# Design review: a nanobody against a DUF3052 domain-containing protein

Target, a DUF3052 domain-containing protein from Actinomycetota: MAERDYSGTPLTTKLGAKPGADVVVYFTTSQAELERRFAKLKRTLAAADGLWIAYPKRTSKLETDLTFASVQRIGLEAGLVDNKSIAFDDDWSAVRFVYRREDR

Starting nanobody, numbered sequentially along the chain: EVQLVESGGRLVRTGGSLRLSCAASGFTVSSYAMGWFRQAPGKEREVVAAIYSSGDPTWHADFVKGRFTISRDNAKNTVYLQMNSLKPEDTAVYYCAADRNDVINILGRGAIYWGQGTQVTVSS

The predicted pose of the binder on its target:
């Protein structure tokens, strides 16, 4: 079953919240902004936390210069790894970043 | 001294509307991401809506999307939650919080300031 429609799914389930770990979501529309902020976002994460970067879908009316590829590249270059991508809602896609296992 | 004071919670019927207010003192609401959380008895606190320091974007959880709207009035240093089409499952204490990192922490663990909460009760 495709996971394109998360309506009705509890937020903690949609985002994979676990006891003892934070789930942080950062909504952005700008590649330059994300590039400037990613290091700080990473530093706010404990080893078990997940960081979701939400960016506008191609079909959204929200303007953006972000794509999946650019979000992925920025997170990988900052030293995290992406391990999940979802259609967050009608306007937003999101990619989850976590610390690499060796960095935990 | 920093304070966040929520108000506007009361008993309403299913389908009714309320507007919650979160008045801040000791800091400027536009300096932080501001969020509304709720907690029903026996349940974990959950994020409802958020607004970033820039005022854009805003975000609403799926279980309230289309029914609740977060907004901010910088001149009054106040954040609002407009709640429409209320359902019994919306019954909870609603809390306002400020997040130093200008992010949405789903469990609220990154929040540095919390209000005392305002009770919303929705009857059938």

All structures and binding effects described here are computed, and confirming them would take experiments.

## CDR3 and CDR2 along the target strand

The first candidate makes the change Ile104Arg in the nanobody's CDR3. Ile104 forms a backbone-to-backbone hydrogen bond with target Val25 and rests against target Phe27. Predicted binding is weaker, so the starting design remains the current lead. No reliable pose emerges, but a long, charged side chain probably suits this nonpolar stretch of strand poorly.

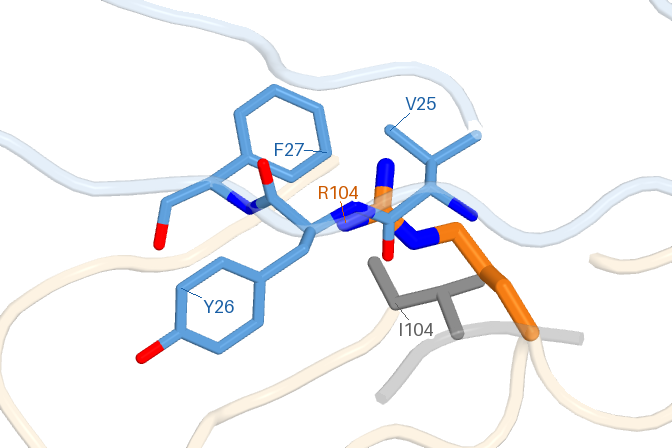
Ile104Arg laid onto the earlier pose, with the old side chain gray, the new one orange, and target Val25, Tyr26 and Phe27 blue. Here and below, any dashes link polar atoms that lie close in one sampled model; only those that persist from model to model count as bonds in the text.

The next candidate pairs Pro57Arg in CDR2 with Ile106Leu in CDR3. Pro57 lies against target Phe27 and Trp92, while Ile106 sits among target Leu11, Leu15, Val23 and Val25, with a backbone hydrogen bond to Val23. The modelled interaction is essentially unchanged, and neither change is kept. Arg57 retains Phe27 but loses Trp92, and Leu106 adds target Ala17 to the existing contacts. The changes may each be neutral, or they may cancel.

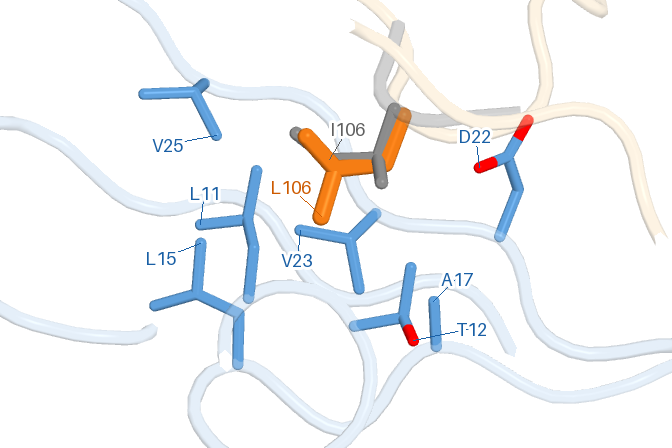
Ile106Leu among target Leu11, Leu15, Ala17, Val23 and Val25.

Trp59Ile and Ile104Lys are tried together. Trp59, in CDR2, contacts target Leu11, Phe27 and Phe88, and Ile104 meets Val25 and Phe27. The pair weakens predicted binding and is dropped. The model cannot place this candidate with confidence. Losing a broad aromatic surface and putting a charge beside Phe27 are both plausible causes.

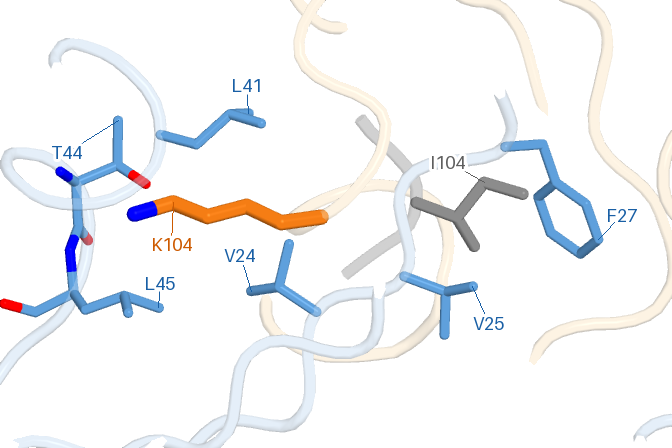
Ile104Lys laid onto the earlier pose, near target Val24, Val25, Phe27 and Leu41.

Ile104Val shortens the side chain beside target Val25 and Phe27 by one carbon. Predicted binding is stronger, and this candidate becomes the current lead. Val104 keeps both the backbone bond and the Phe27 contact. Elsewhere, nanobody Asn105 loses a hydrogen bond to target Asp22, and nanobody Asp62 approaches the like-charged target Asp90. These contacts do not explain the gain, though valine may simply fit more comfortably while keeping the beta-branched shape that favors strands.

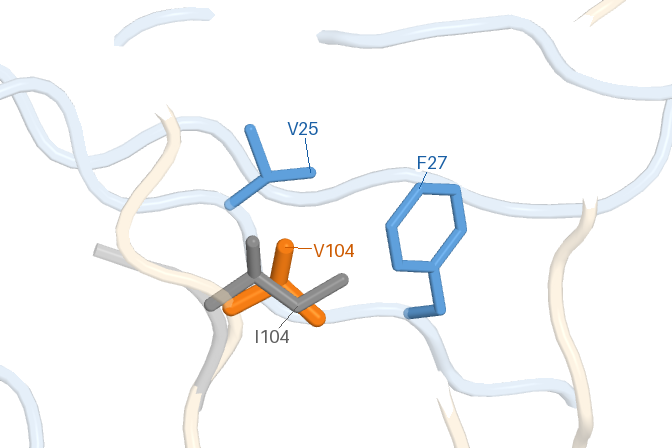
Ile104Val beside target Val25 and Phe27.

In CDR2, Tyr52Gln replaces a residue that leans on target Tyr26 and Phe27 and hydrogen-bonds to the backbone of Val25 and Phe27. The modelled interaction gets stronger, so Gln52 joins Val104 in the current lead. In this model the glutamine touches only Tyr26. Fewer contacts cannot account for the improvement, but a slimmer, flexible polar side chain may be easier to accommodate beside the strand.

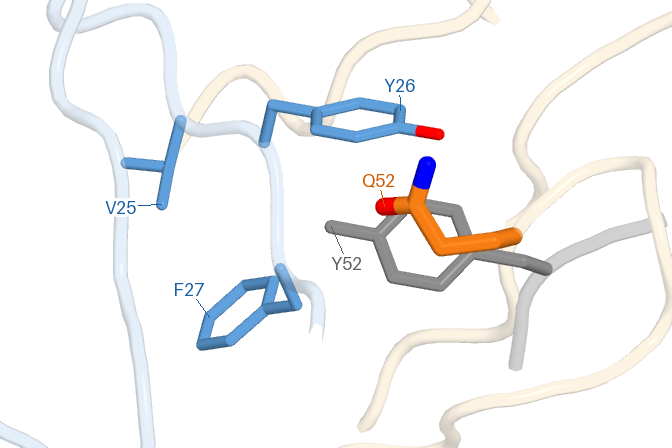
Tyr52Gln next to target Val25, Tyr26 and Phe27.

Val104Ala trims the residue that pairs with target Val25 and contacts Phe27, leaving only a methyl side chain. Predicted binding is much weaker, and valine stays. There is no dependable pose to inspect. Alanine probably offers too little surface to Phe27, and it is also less inclined to form a strand.

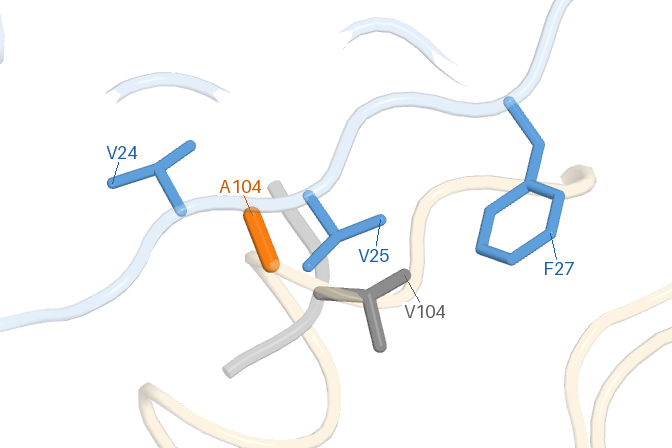
Val104Ala with target Val24, Val25 and Phe27.

## Polar positions around target Asp22 and Phe27

Asn101Arg and Leu107Gly come together in CDR3. Asn101 touches target Thr44, while Leu107 contacts target Thr12, Ala17 and Val23 and hydrogen-bonds through its backbone to Asp22. With both changes the modelled interaction gets stronger, and both enter the current lead. Arg101 keeps Thr44 and forms a salt bridge with Asp22, whereas Gly107 only grazes Val23. Nanobody Asn105 gains contact with target Val24, and nanobody Arg109 loses a hydrogen bond to the backbone of target Ala21. The salt bridge is a plausible contributor, although this candidate cannot separate the two changes.

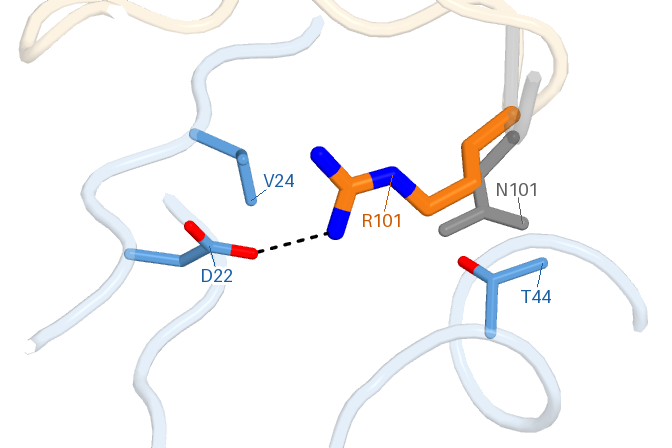
Asn101Arg near target Asp22, Val24 and Thr44.

Gln52Glu puts a negative charge on a side chain of nearly the same shape. In the current lead, Gln52 contacts target Tyr26 and Phe27 and hydrogen-bonds to the Phe27 backbone. Predicted binding comes out weaker, so glutamine is retained. Glu52 makes the same contacts, and nanobody Pro57 adds one with target Thr28. The likely cost is the charge itself, since a carboxylate is expensive to pull out of water without a positive partner.

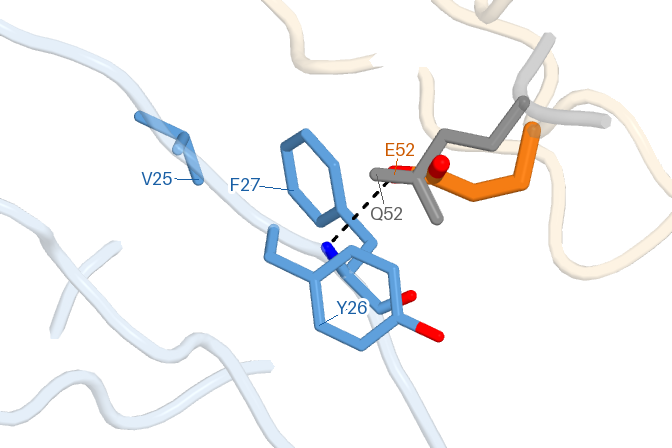
Gln52Glu beside target Val25, Tyr26 and Phe27.

Gln52Val swaps the same glutamine, with its two aromatic neighbors and its bond to the target backbone, for a short nonpolar residue. The modelled interaction gets far weaker, and the change is discarded. Val52 touches only Phe27, and the nanobody settles into a different pose. Its Trp59 loses a hydrogen bond to target Asp89, while its Asp102 meets target Tyr26 and Phe27 and nears the like-charged Glu33. Valine may lack the reach and polar tip that help hold CDR2 in place.

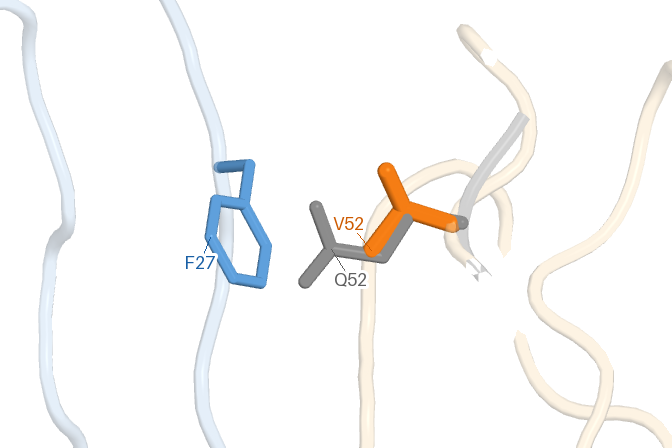
Gln52Val at target Phe27, with the old binder laid onto the new pose.

## The charged flanks of CDR3

Arg109Trp replaces a CDR3 residue that hydrogen-bonds to the backbone of target Lys18. Predicted binding stays about level, and the current lead stands. Trp109 merely brushes target Asp22, while nanobody Ile106 picks up target Thr12. The Lys18 bond therefore seems dispensable, or at least easily compensated.

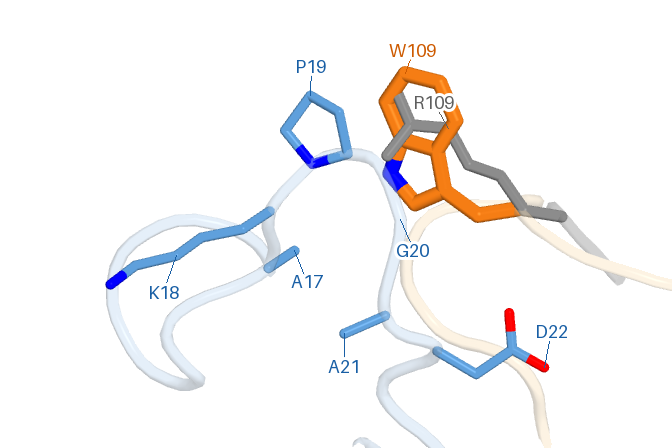
Arg109Trp by the target loop from Ala17 to Asp22.

Another candidate combines Asp102Leu with Arg109Leu. Asp102 forms a salt bridge with target Arg37, on a helix, and Arg109 bonds to the Lys18 backbone. Here predicted binding is much weaker, and neither leucine is adopted. Leu102 lies against target Arg37 and Lys40, Leu109 touches target Ala21, and nanobody Val103 gains target Tyr26. Because position 109 tolerates tryptophan, the lost salt bridge is the likelier cause, but Leu109 may share the blame.

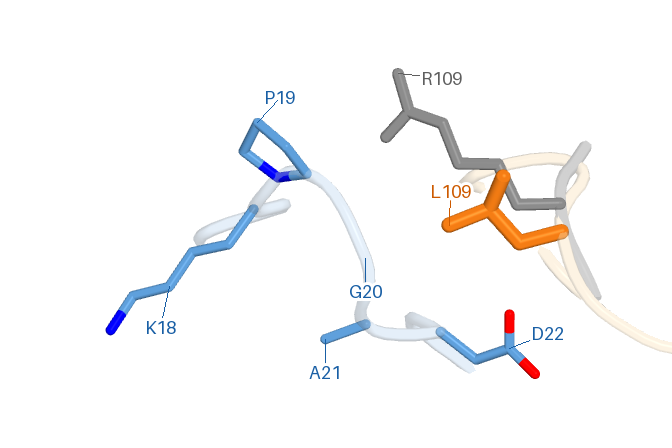
Arg109Leu by the target loop from Lys18 to Asp22.

Thr58Ala in CDR2 accompanies Arg101Leu. Thr58 makes only glancing contact with target Trp92, whereas Arg101 pairs with target Asp22 and touches Thr44. The modelled interaction weakens, leaving the current lead in place. Ala58 has no consistent partner, and Leu101 keeps Thr44 without the salt bridge. Nanobody Gly110 also loses its backbone hydrogen bond to Asp22. Losing both links to this aspartate probably outweighs some new packing elsewhere, although an effect of Ala58 cannot be excluded.

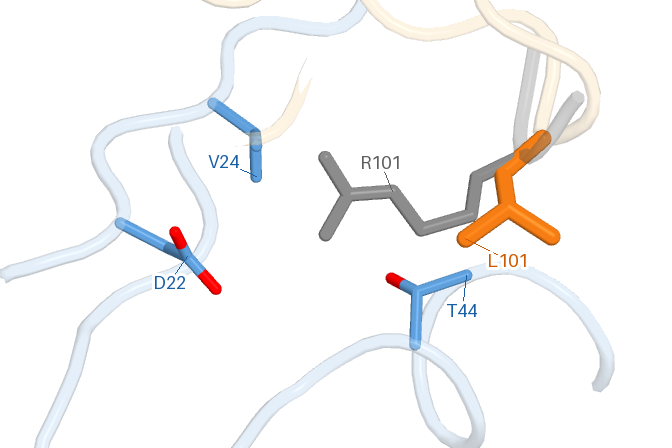
Arg101Leu near target Asp22, Val24 and Thr44.

## The hydrophobic patch and the Arg37 helix

Pro57Gln is combined with Ile106Leu. In the current lead, Pro57 contacts target Thr29 and Trp92, and Ile106 nestles against target Leu11, Leu15 and Val25 while bonding to the Val23 backbone. The result is weaker predicted binding, and the pair is set aside. Gln57 trades Thr29 for Phe27, and Leu106 keeps the same partners. Nanobody Asn105 regains its bond to target Asp22 as Arg109 loses its bond to target Lys18. Leu106 also appears in the earlier neutral pair, which hints at a cost specific to Gln57, but the two backgrounds differ.

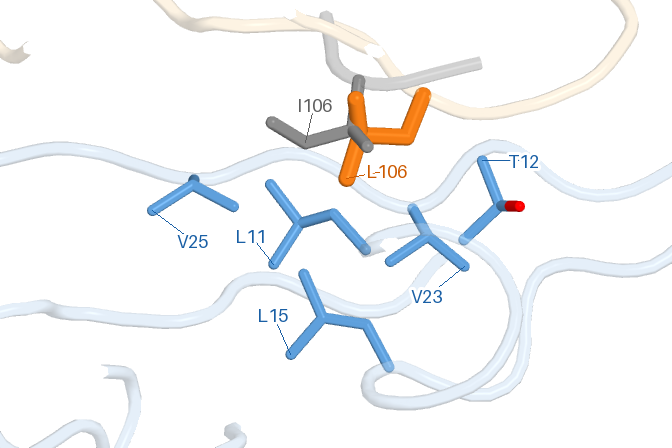
Ile106Leu with target Leu11, Thr12, Leu15, Val23 and Val25.

Ile106Tyr puts an aromatic ring where isoleucine meets target Leu11, Leu15 and Val25. Predicted binding becomes far weaker, so Ile106 remains. Tyr106 keeps those neighbors and the Val23 backbone bond, but surrounding contacts rearrange. Nanobody Val103 gains target Val25 and Tyr26, while Val104 loses target Phe27 and Pro57 loses target Thr29. The ring is probably too bulky for this site and disturbs the neighboring packing.

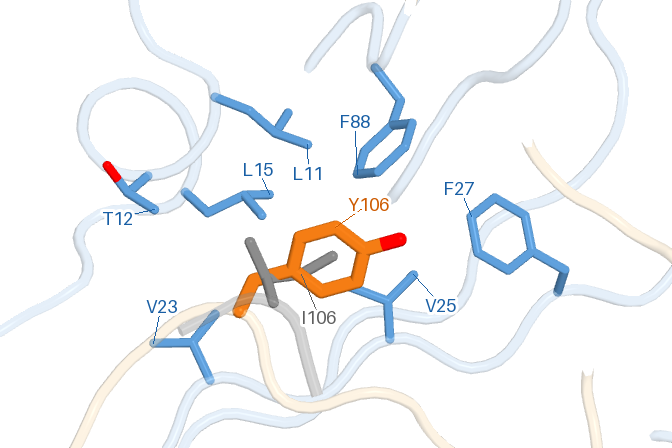
Ile106Tyr among target Leu11, Leu15, Val23, Val25, Phe27 and Phe88.

Val104Met lengthens the residue that bonds to target Val25 and rests on Phe27. The modelled interaction gets much weaker, and the current lead keeps valine. Met104 preserves both contacts and adds packing against Val25, so the contacts alone do not explain the drop. Methionine is flexible and unbranched, and its poor showing fits a site that prefers a compact, beta-branched residue.

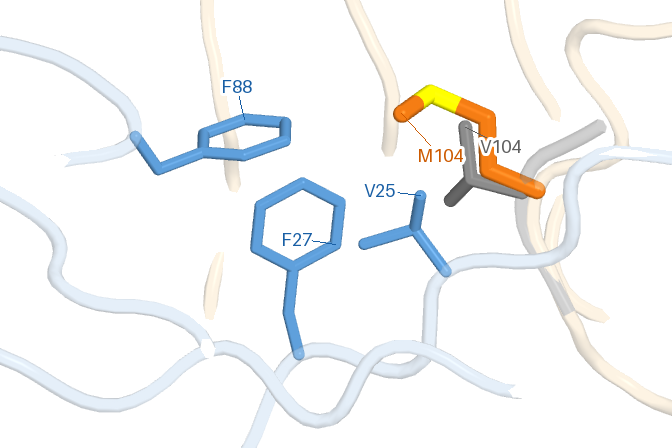
Val104Met beside target Val25, Phe27 and Phe88.

Asp102Gly removes the side chain that forms the salt bridge with target Arg37. Predicted binding is weaker, and aspartate is kept. Gly102 makes no lasting contact with the target, and nanobody Pro57 loses target Thr29, while Val103 and Asn105 gain contacts with target Tyr26 and Asp22, respectively. This single change supports a role for the salt bridge, though glycine may also loosen the loop.

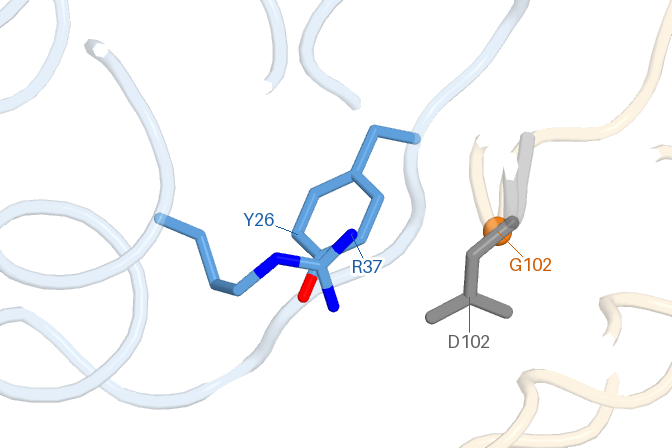
Asp102Gly near target Tyr26 and Arg37.

## The interface as a whole

The best design carries Tyr52Gln, Asn101Arg, Ile104Val and Leu107Gly. Its predicted binding is much stronger than that of the starting nanobody, and its interface is modelled with confidence.

Final sequence: EVQLVESGGRLVRTGGSLRLSCAASGFTVSSYAMGWFRQAPGKEREVVAAIQSSGDPTWHADFVKGRFTISRDNAKNTVYLQMNSLKPEDTAVYYCAADRRDVVNIGGRGAIYWGQGTQVTVSS

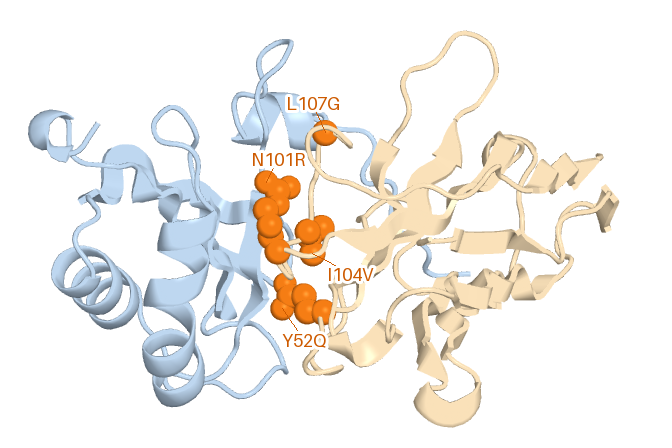
The whole final complex, with the target pale blue, the nanobody pale orange, and side chains that differ from the start as orange spheres.

The predictions favor a CDR3 that pairs its backbone with target Val23 and Val25 and presents closely sized aliphatic side chains. Valine does best at nanobody position 104, ahead of isoleucine, and isoleucine suits position 106 against target Leu11 and Leu15. In CDR2, a neutral, polar glutamine is preferred at 52, beside target Tyr26 and Phe27. Pro57 and Trp59 cover neighboring aromatic residues of the target and seem worth keeping, though neither is tested alone.

Around this core, the predictions favor complementary charges: Asp102 facing target Arg37, and Arg101, introduced together with Gly107, facing target Asp22. Position 109 appears more permissive.

The choices to avoid are long, charged or very small residues at 104, tyrosine-like bulk at 106, glutamate or valine at 52, and changes that break either CDR3 salt bridge. Added contacts alone are a poor guide here, since predicted binding seems to follow side-chain fit and charge pairing more closely.